The target was prefoldin subunit 6, with the sequence: MSDLAAAYQALQSELEVLVIARQKLETQLQENKIVSEEFSELKEDTQVYKLTGNVLLPVEQSEANSNVAKRLEFIQTEIGRCENNLKAKQQEQEKLRAELIKLRGAQ

The starting binder was a nanobody, numbered sequentially along its chain and not by an antibody scheme: AVQLQASGGGFVQPGGSLRLSCAASGFRFHAYSMGWFRQAPGKEREFVSAIRPSDGETYYADSVKGRFTISRDNSKNTVYLQMNSLRAEDTATYYCAALLFGFDGDYLPVYWGQGTQVTVSS

The two are predicted to dock like this:
């Protein structure tokens, strides 16, 4: 009983971590969508740079825009993975709750 | 027009503190990461610190971690750099910049301020 209840509580904590992680990824997605909009409004002659480590390198606006697009795709993929993990943990939690109910009924 | 006005530089003794400010206008400040860079004479401009727009997550160069603190006030369109325990090697012109994210999480500076001088000497 106490071991099963502890396992249930541990799953709840894992679900809370995943909810927070999904929220962070969704915030990053919205930030990067805004960034993509700002890029479309830049003047063609604006020089953009990429910070790699501690070094500034000039980049073409088309390359920078492509990098933002790739980041959007990556974030969307990570959200999908996080949502799949949530579904799996929720299903595991449902199974554990059902076992807890059965143990109560057997007593 | 985009403007990034950095201020708060000056002369300070080693171990002292300064607070830099950068007032921004002419772009959607709340959509941009903001950052500080510095350039000493004869050296390339280097990254100091950055702060994200929505969640306020902060990043620091190893040389300034634990001594410098970046913050932002979206209601005032202003970014700050609190510099503590200053050293002679912190002497540089400090620039604020508006940044976009890159592919691997690197920042893309697109707008630059004029800079403010910080001199640390005994």
């Amino acid at each position: 009983m106490s071991d099963l209840a502890a396992a249930y509580q541990a799953l709840q904590s894992e679900l809370e971590v995943l909810v927070i992680a999904r929220q962070k990824l969704e915030t990053q997605l919205q930030e990067n969508k805004i960034v993509s909009e700002e890029f479309s409004e830049l003047k063609e002659d604006t020089q953009v740079y990429k910070l790699t480590g501690n070094v500034l390198l000039p980049v073409e606006q088309s390359e920078a825009n492509s990098n933002v697009a790739k980041r959007l795709e990556f974030i969307q993929t990570e959200i999908g993975r996080c949502e799949n993990n949530l579904k799996a943990k929720q299903q595991e939690q449902e199974k554990l709750r059902a076992e807890l109910i059965k143990l109560r009924g057997a007593q | 027009a985009v403007q990034l006005q950095a201020s708060g530089g000056g002369f300070v003794q080693p171990g002292g503190s300064l607070r830099l400010s950068c007032a921004a206008s002419g772009f959607r400040f709340h959509a941009y990461s903001m950052g500080w860079f510095r350039q000493a004479p004869g050296k390339e401009r280097e990254f100091v610190s950055a702060i994200r727009p929505s969640d306020g997550e902060t990043y620091y160069a190893d040389s300034v971690k634990g001594r410098f603190t970046i913050s932002r006030d979206n209601s005032k369109n202003t970014v700050y750099l609190q510099m503590n325990s200053l050293r002679a090697e912190d002497t540089a012109t400090y620039y604020c910049a508006a940044l976009l994210f890159g592919f691997d999480g690197d920042y893309l500076p697109v707008y630059w301020g004029q800079g403010t001088q910080v001199t640390v000497s005994s």

Every structure and binding outcome described here was predicted by computation, and none was measured.

Once valine was introduced in place of Ala31 in CDR1, the nanobody was predicted to be neither a tighter nor a weaker binder. Alanine had rested against the target's Ile34, and the larger valine also reached Glu38, one turn along the same helix. Elsewhere, the binder's Asp106 gained a salt bridge to target Arg71. These additions brought no evident advantage, and the starting design remained the baseline.

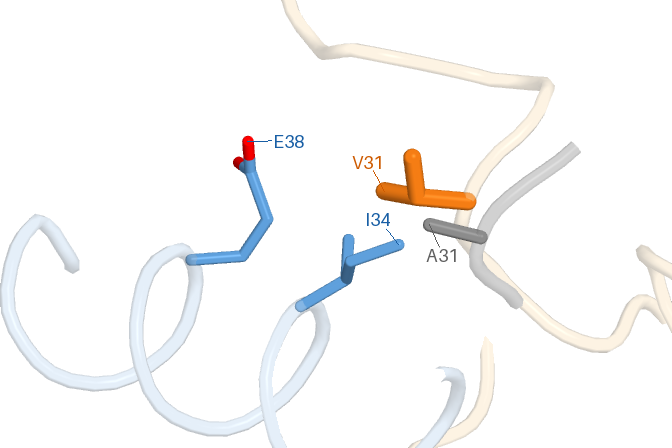
Valine in place of Ala31 is shown with target Ile34 and Glu38, with the old side chain in gray, the new one in orange and the target's residues in blue. Dashes in these pictures mark polar contacts in a single prediction; the description keeps to bonds found in a majority of the models.

With tyrosine in place of Asp55 in CDR2, computed binding was about equal to that of the baseline. The aspartate had only grazed the target's Lys24, whereas tyrosine lay against target Thr27 and formed a hydrogen bond to it. A new hydrogen bond often just replaces one to water, which may be why it counted for little. The mutation was not kept.

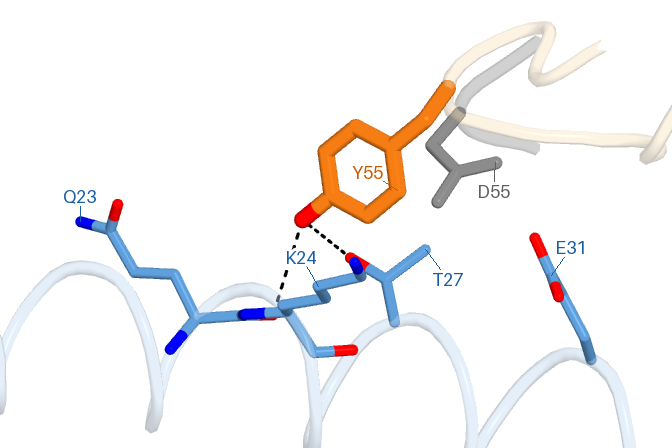
Tyrosine in place of Asp55 is shown with target Gln23, Lys24, Thr27 and Glu31.

Isoleucine in place of Ala31 and glutamine in place of Glu57, when added to the baseline, left predicted binding where it was. Isoleucine touched the target's Ile34, as alanine had. In CDR2, the neutral glutamine gave up a salt bridge to target Lys24. The binder's Arg28 also lost its salt bridge to target Glu37, and its Ser54 lost a backbone hydrogen bond to target Glu31. These links therefore seemed dispensable, unless isoleucine offset their loss. Neither mutation was retained.

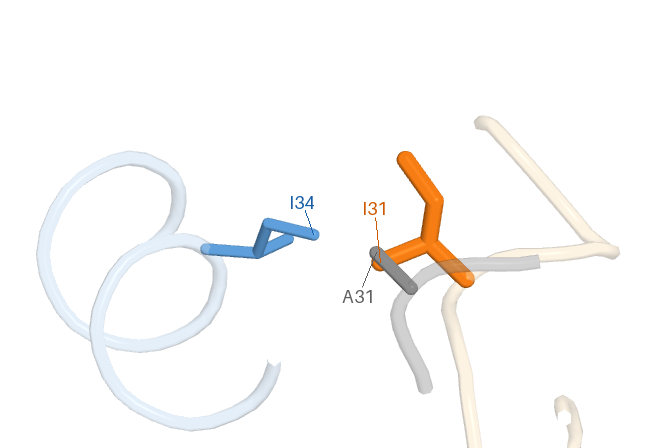
Isoleucine in place of Ala31 is shown with target Ile34.

Once CDR3 carried leucine in place of Gly102 and glutamate in place of Asp106, the nanobody was expected to bind about as tightly as before. Leucine, like glycine, made only glancing contacts. Aspartate had lain against the target's Leu51, while the longer glutamate formed salt bridges with target Lys50 and Arg71. Meanwhile the binder's Ala31, Pro53 and Ser54 each lost a contact with target Ile34 or Glu31, so gains in one loop may have been paid for in the others. The baseline was unchanged.

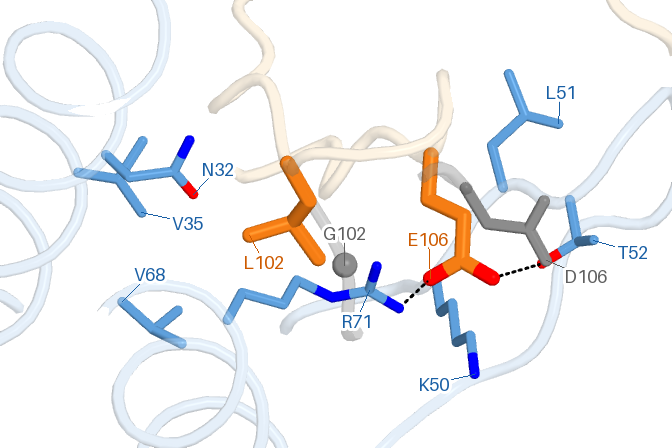
Glutamate in place of Asp106 and leucine in place of Gly102 are shown with target residues including Val35, Lys50, Leu51, Val68 and Arg71.

With arginine in place of Phe101 and serine in place of Asp106, both in CDR3, predicted binding was better than that of the baseline. Phenylalanine had packed against the target's Arg71, and its replacement put a positive charge near that positive side chain, which hardly explained a gain. Serine settled against target Lys50 instead of Leu51. The benefit may have been indirect, since the binder's Phe103 gained a backbone hydrogen bond to target Asn67, while its Leu108 and Ala31 found contacts with target Ala64 and Glu31, respectively. Neither mutation could be credited alone, and both entered the new baseline.

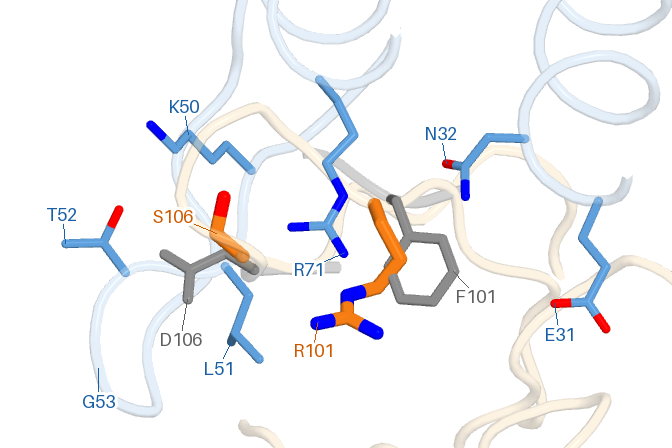
Arginine in place of Phe101 and serine in place of Asp106 are shown with target residues including Glu31, Lys50, Leu51 and Arg71.

Threonine in place of Arg28 in CDR1 shifted modelled binding favorably. Arginine had formed salt bridges with the target's Glu37 and Glu38. Threonine gave these up, kept the packing against target Ile34 and the backbone hydrogen bond to Glu38, and added a side-chain hydrogen bond to that glutamate. Exposed salt bridges are often worth little, and a short side chain loses less freedom on binding, so threonine may have held this helix at lower cost. This design became the baseline.

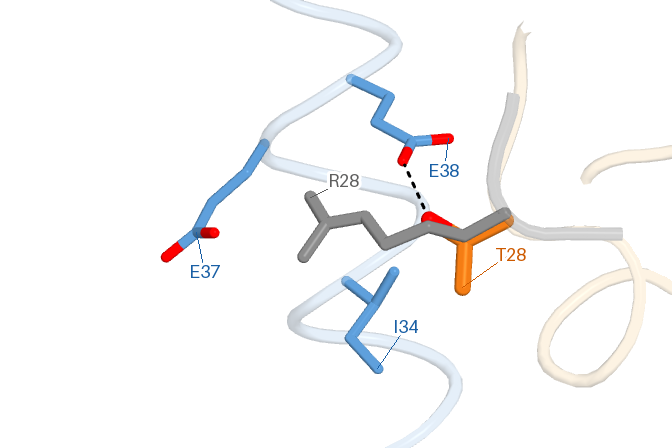
Threonine in place of Arg28 is shown with target Ile34, Glu37 and Glu38.

Once arginine was put in place of Thr28 and leucine in place of Gly102, the nanobody became a far weaker binder in the prediction. Arginine still touched the target's Ile34 but made neither of threonine's hydrogen bonds to Glu38. Leucine leaned on target Lys50 and Asn67 and lacked glycine's backbone hydrogen bond to target Arg71, while the binder's Phe103 lost its backbone pairing with Asn67. Reversing the previous mutation probably explained part of the decline, and a bulky side chain at a flexible point in CDR3 may have added to it. Both mutations were set aside.

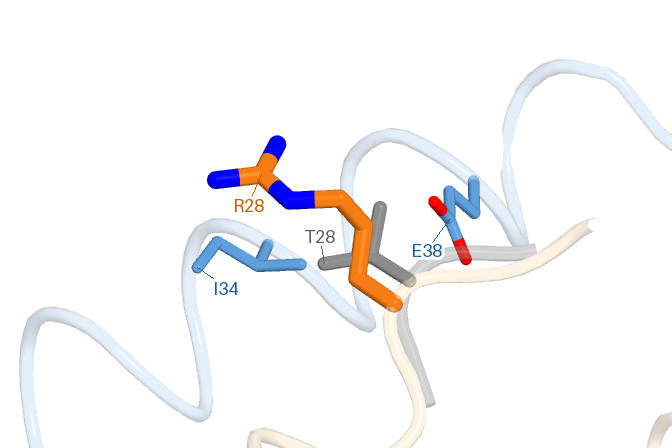
Arginine in place of Thr28 is shown with target Ile34 and Glu38.

For alanine in place of Pro109 in CDR3, computed binding roughly matched that of the baseline. Proline had packed against Tyr49 and Leu56 in the target's strands, whereas alanine made a backbone-to-backbone hydrogen bond with Tyr49. The binder's Leu100 lost contact with target Val68, and its Gly102 lost the bond to target Arg71. The exchange appeared to be an even one, and the baseline kept its proline.

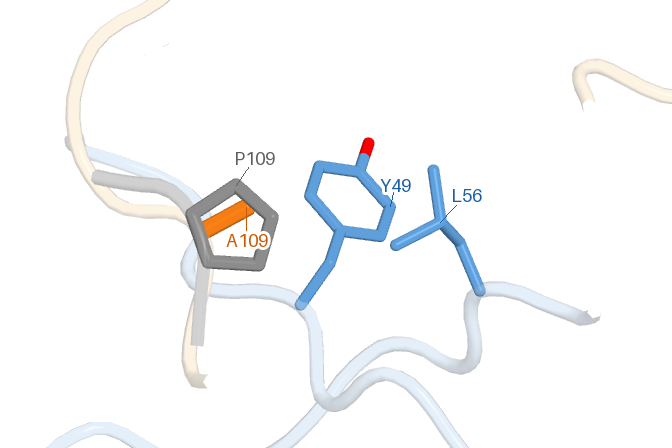
Alanine in place of Pro109 is shown with target Tyr49 and Leu56.

Glycine in place of Ser54 and leucine in place of Gly102 together shifted predicted binding unfavorably. In CDR2, serine had held the target's Glu31 through both backbone and side-chain hydrogen bonds, but glycine scarcely reached it. Leucine again lay against target Lys50 and Asn67, and the backbone bonds from binder positions 102 and 103 to target Arg71 and Asn67 were again lost. Removing the serine hydroxyl was a plausible cause, although leucine, tolerated earlier in a different CDR3, could also have contributed. The design was dropped.

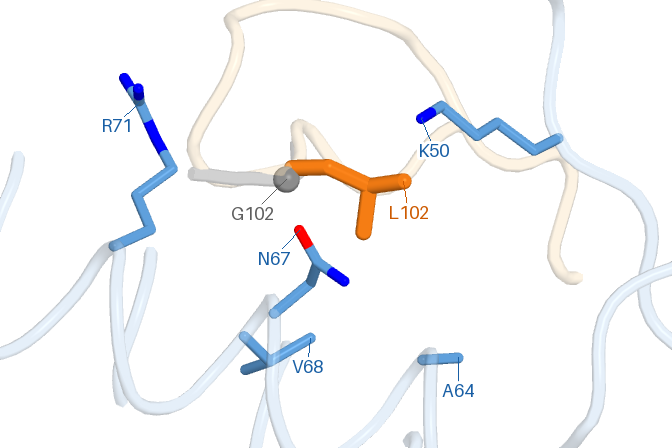
Leucine in place of Gly102 is shown with target Lys50, Ala64, Asn67, Val68 and Arg71.

Once phenylalanine stood in place of Tyr32 in CDR1, the nanobody was predicted to bind more weakly. Both rings packed against the target's Val35 and Glu38, but only tyrosine could donate a hydrogen bond to the Glu38 carboxylate. Because the mutation removed just a hydroxyl and no other contact changed, that bond was the likely source of the difference. Tyrosine stayed in the baseline.

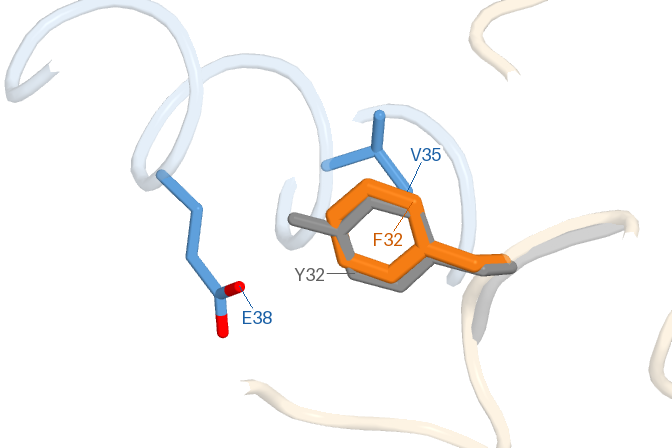
Phenylalanine in place of Tyr32 is shown with target Val35 and Glu38.

With phenylalanine in place of Leu100 and alanine in place of Pro109, modelled binding was better than that of the baseline. Leucine had touched the target's Val35, Phe39 and Val68. The aromatic ring kept both valines, left Phe39, and reached target Asn32 and Arg71. Alanine again traded proline's packing for a backbone bond to target Tyr49. Nearby, the binder's Arg101 and Gly102 lost contacts with Arg71, while its Phe103 packed against that arginine and lost its backbone pairing with target Asn67. Since alanine alone had made little difference, the gain probably came from phenylalanine, whose broad ring may have filled the space between the target's helices more fully. Both mutations were carried into the new baseline.

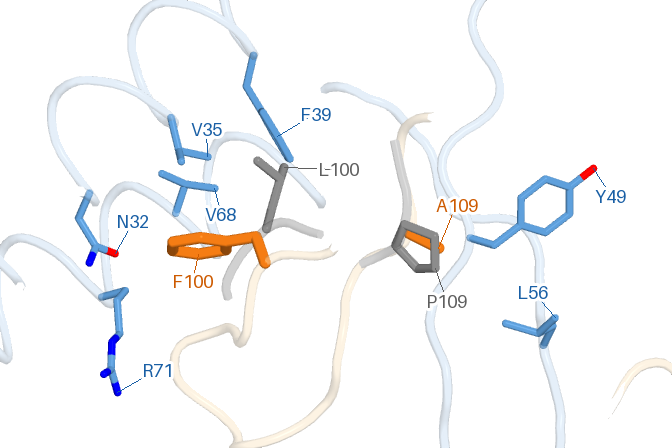
Phenylalanine in place of Leu100 and alanine in place of Pro109 are shown with target Asn32, Val35, Phe39, Tyr49, Leu56, Val68 and Arg71.

Glutamine in place of Asp104 and aspartate in place of Tyr107, both in CDR3, left computed binding essentially unchanged. Glutamine lost a salt bridge to the target's Lys50 and found no lasting partner. Position 107 kept its hydrogen bond with target Leu51. That bond joined the two backbones, which may explain why such a different side chain was tolerated. Neither mutation was adopted.

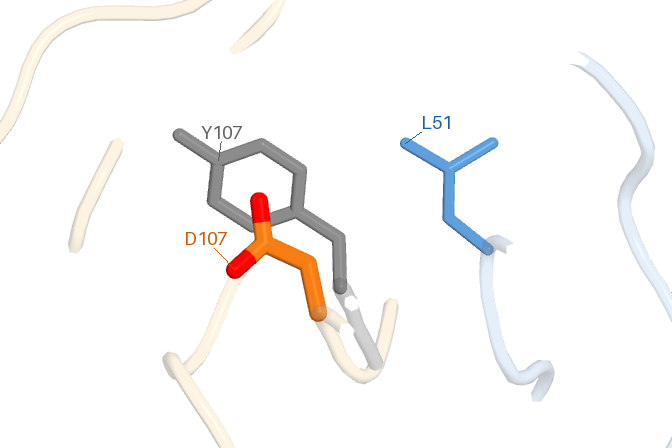
Aspartate in place of Tyr107 is shown with target Leu51.

Once tyrosine was introduced in place of Pro53 and tryptophan in place of Ala109, the nanobody was expected to be a far weaker binder. Tryptophan kept the backbone bond to the target's Tyr49 and added packing against Tyr49 and Leu56. In CDR2, tyrosine still touched target Glu31 and gained a hydrogen bond to target Asn32, but the binder's Ser54 lost both of its bonds to Glu31. Replacing the rigid proline may have unsettled CDR2, although the bulk of tryptophan could not be ruled out as a cause. The baseline stood.

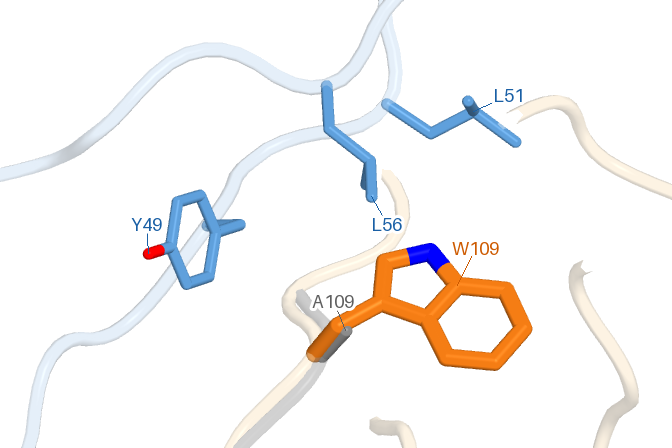
Tryptophan in place of Ala109 is shown with target Tyr49, Leu51 and Leu56.

For leucine in place of Ala31 and tyrosine in place of Leu108, predicted binding was worse than that of the baseline. Both residues kept the old contacts and made more: leucine reached the target's Val35, while tyrosine in CDR3 touched target Val59 and formed hydrogen bonds to target Glu63 and Asn67. However, the binder's Tyr32 lost its packing against target Glu38, and its Pro53 and Ser54 each lost a contact with target Glu31. One or both larger side chains may have nudged CDR1 and CDR2 out of position. Neither was kept.

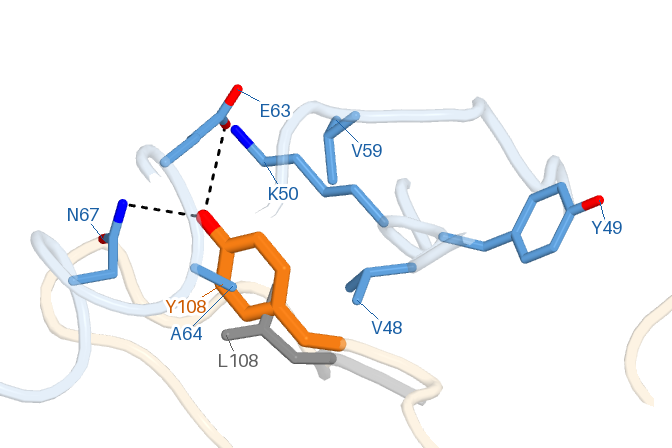
Tyrosine in place of Leu108 is shown with target residues including Val48, Lys50, Val59, Glu63, Ala64 and Asn67.

Tryptophan in place of Asp104, when added to the baseline, left modelled binding where it was. The salt bridge to the target's Lys50 disappeared, and the large ring only brushed target Asn67. Two unlike replacements had now removed this bridge without evident cost, suggesting that it contributed little. The baseline retained aspartate.

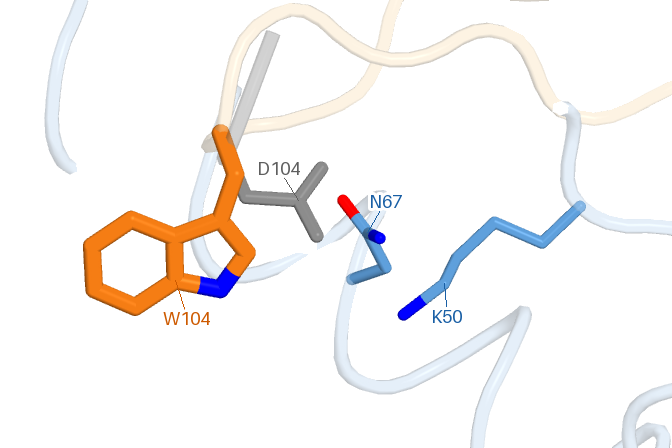
Tryptophan in place of Asp104 is shown with target Lys50 and Asn67.

Once threonine was put in place of Ala31 and lysine in place of Phe100, predicted binding became far weaker. Alanine had touched the target's Glu31 and Ile34, and phenylalanine had sat among target Asn32, Val35, Val68 and Arg71. The mutant could not be placed reliably on the target, so it offered no contacts to explain the result. Chemically, lysine was the likelier cause, since it would bring a positive charge between two valines and beside an arginine, but it was not tested alone. The design was discarded.

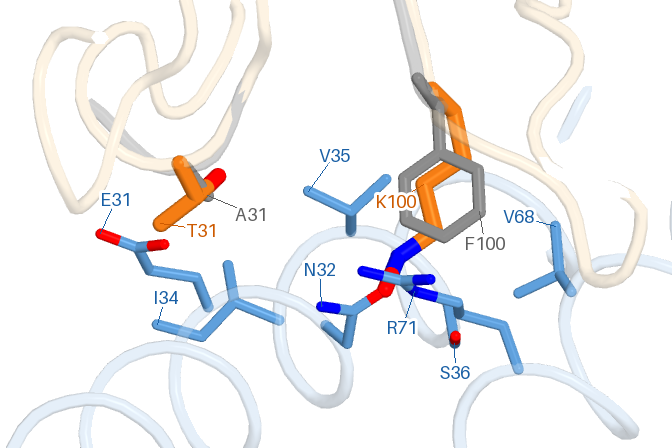
Lysine in place of Phe100 and threonine in place of Ala31 are shown with target residues including Glu31, Asn32, Ile34, Val35, Val68 and Arg71.

With arginine in place of Phe27 and tyrosine in place of Ala31, both in CDR1, computed binding fell below that of the baseline. Phenylalanine had only skimmed the target's Glu38, and arginine made no stable contact. Tyrosine touched target Glu31 and Ile34, just as alanine had. The binder's Thr28 lost its backbone hydrogen bond to Glu38, although its Ala1 and Tyr111 gained bonds to that glutamate. A phenylalanine at the start of CDR1 often supports the loop from within, so its removal may have altered the loop's shape, but the two mutations could not be separated. Neither was carried forward.

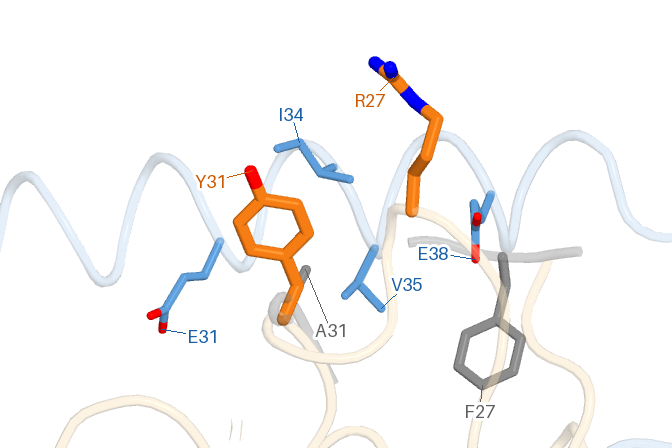
Tyrosine in place of Ala31 and arginine in place of Phe27 are shown with target Glu31, Ile34, Val35 and Glu38.

The best design overall carried threonine in place of Arg28, phenylalanine in place of Leu100, arginine in place of Phe101, serine in place of Asp106 and alanine in place of Pro109. It was predicted to bind far better than the starting nanobody, and its interface was modelled with moderate confidence.

Its sequence was: AVQLQASGGGFVQPGGSLRLSCAASGFTFHAYSMGWFRQAPGKEREFVSAIRPSDGETYYADSVKGRFTISRDNSKNTVYLQMNSLRAEDTATYYCAALFRGFDGSYLAVYWGQGTQVTVSS

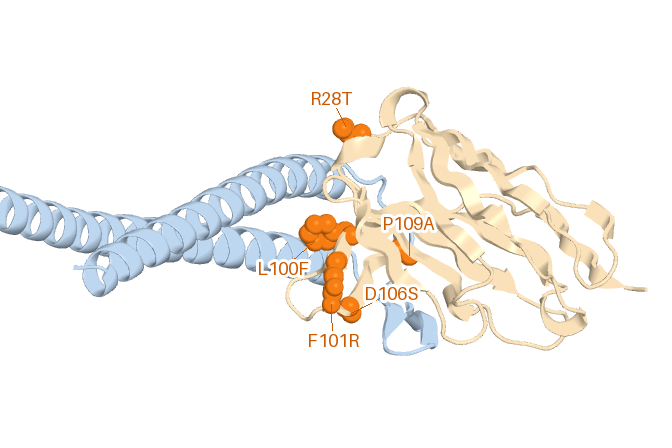
The whole final complex is shown with the target in pale blue, the binder in pale orange and the side chains that differ from the start as orange spheres.

Against the target's helices, the predictions favored an aromatic ring at binder position 100, between target Val35 and Val68, supported by well-placed hydroxyl groups. The binder's Thr28 and Tyr32 supplied these for target Glu38, and its Ser54, on less direct evidence, for target Glu31. Arginine at binder position 101 and serine at 106 were favored as a pair. Against the target's strands, binder positions 107 and 109 bonded through their backbones to Leu51 and Tyr49 and tolerated some change of side chain. The binder's Phe37, Phe47 and Trp112 covered target Leu51 and Leu56, and its Phe103 lay against target Lys70, Arg71 and Phe74, although none of these four was varied.

The predictions disfavored removing the hydroxyl of binder Tyr32. They also disfavored designs that, alongside a second mutation, put a positive charge at binder position 27 or 100, replaced Pro53 or Ser54, or placed a large aromatic ring at 108 or 109. Leucine at 102 appeared in weaker predicted binders once Arg101 and Ser106 were present. No design with a larger residue at 31 improved on its baseline, and salt bridges to target Lys24, Glu37 and Lys50 seemed to matter little. On the whole, the predictions favored a close fit between the helices and hydrogen bonds to the target's Glu31 and Glu38 over simply adding contacts.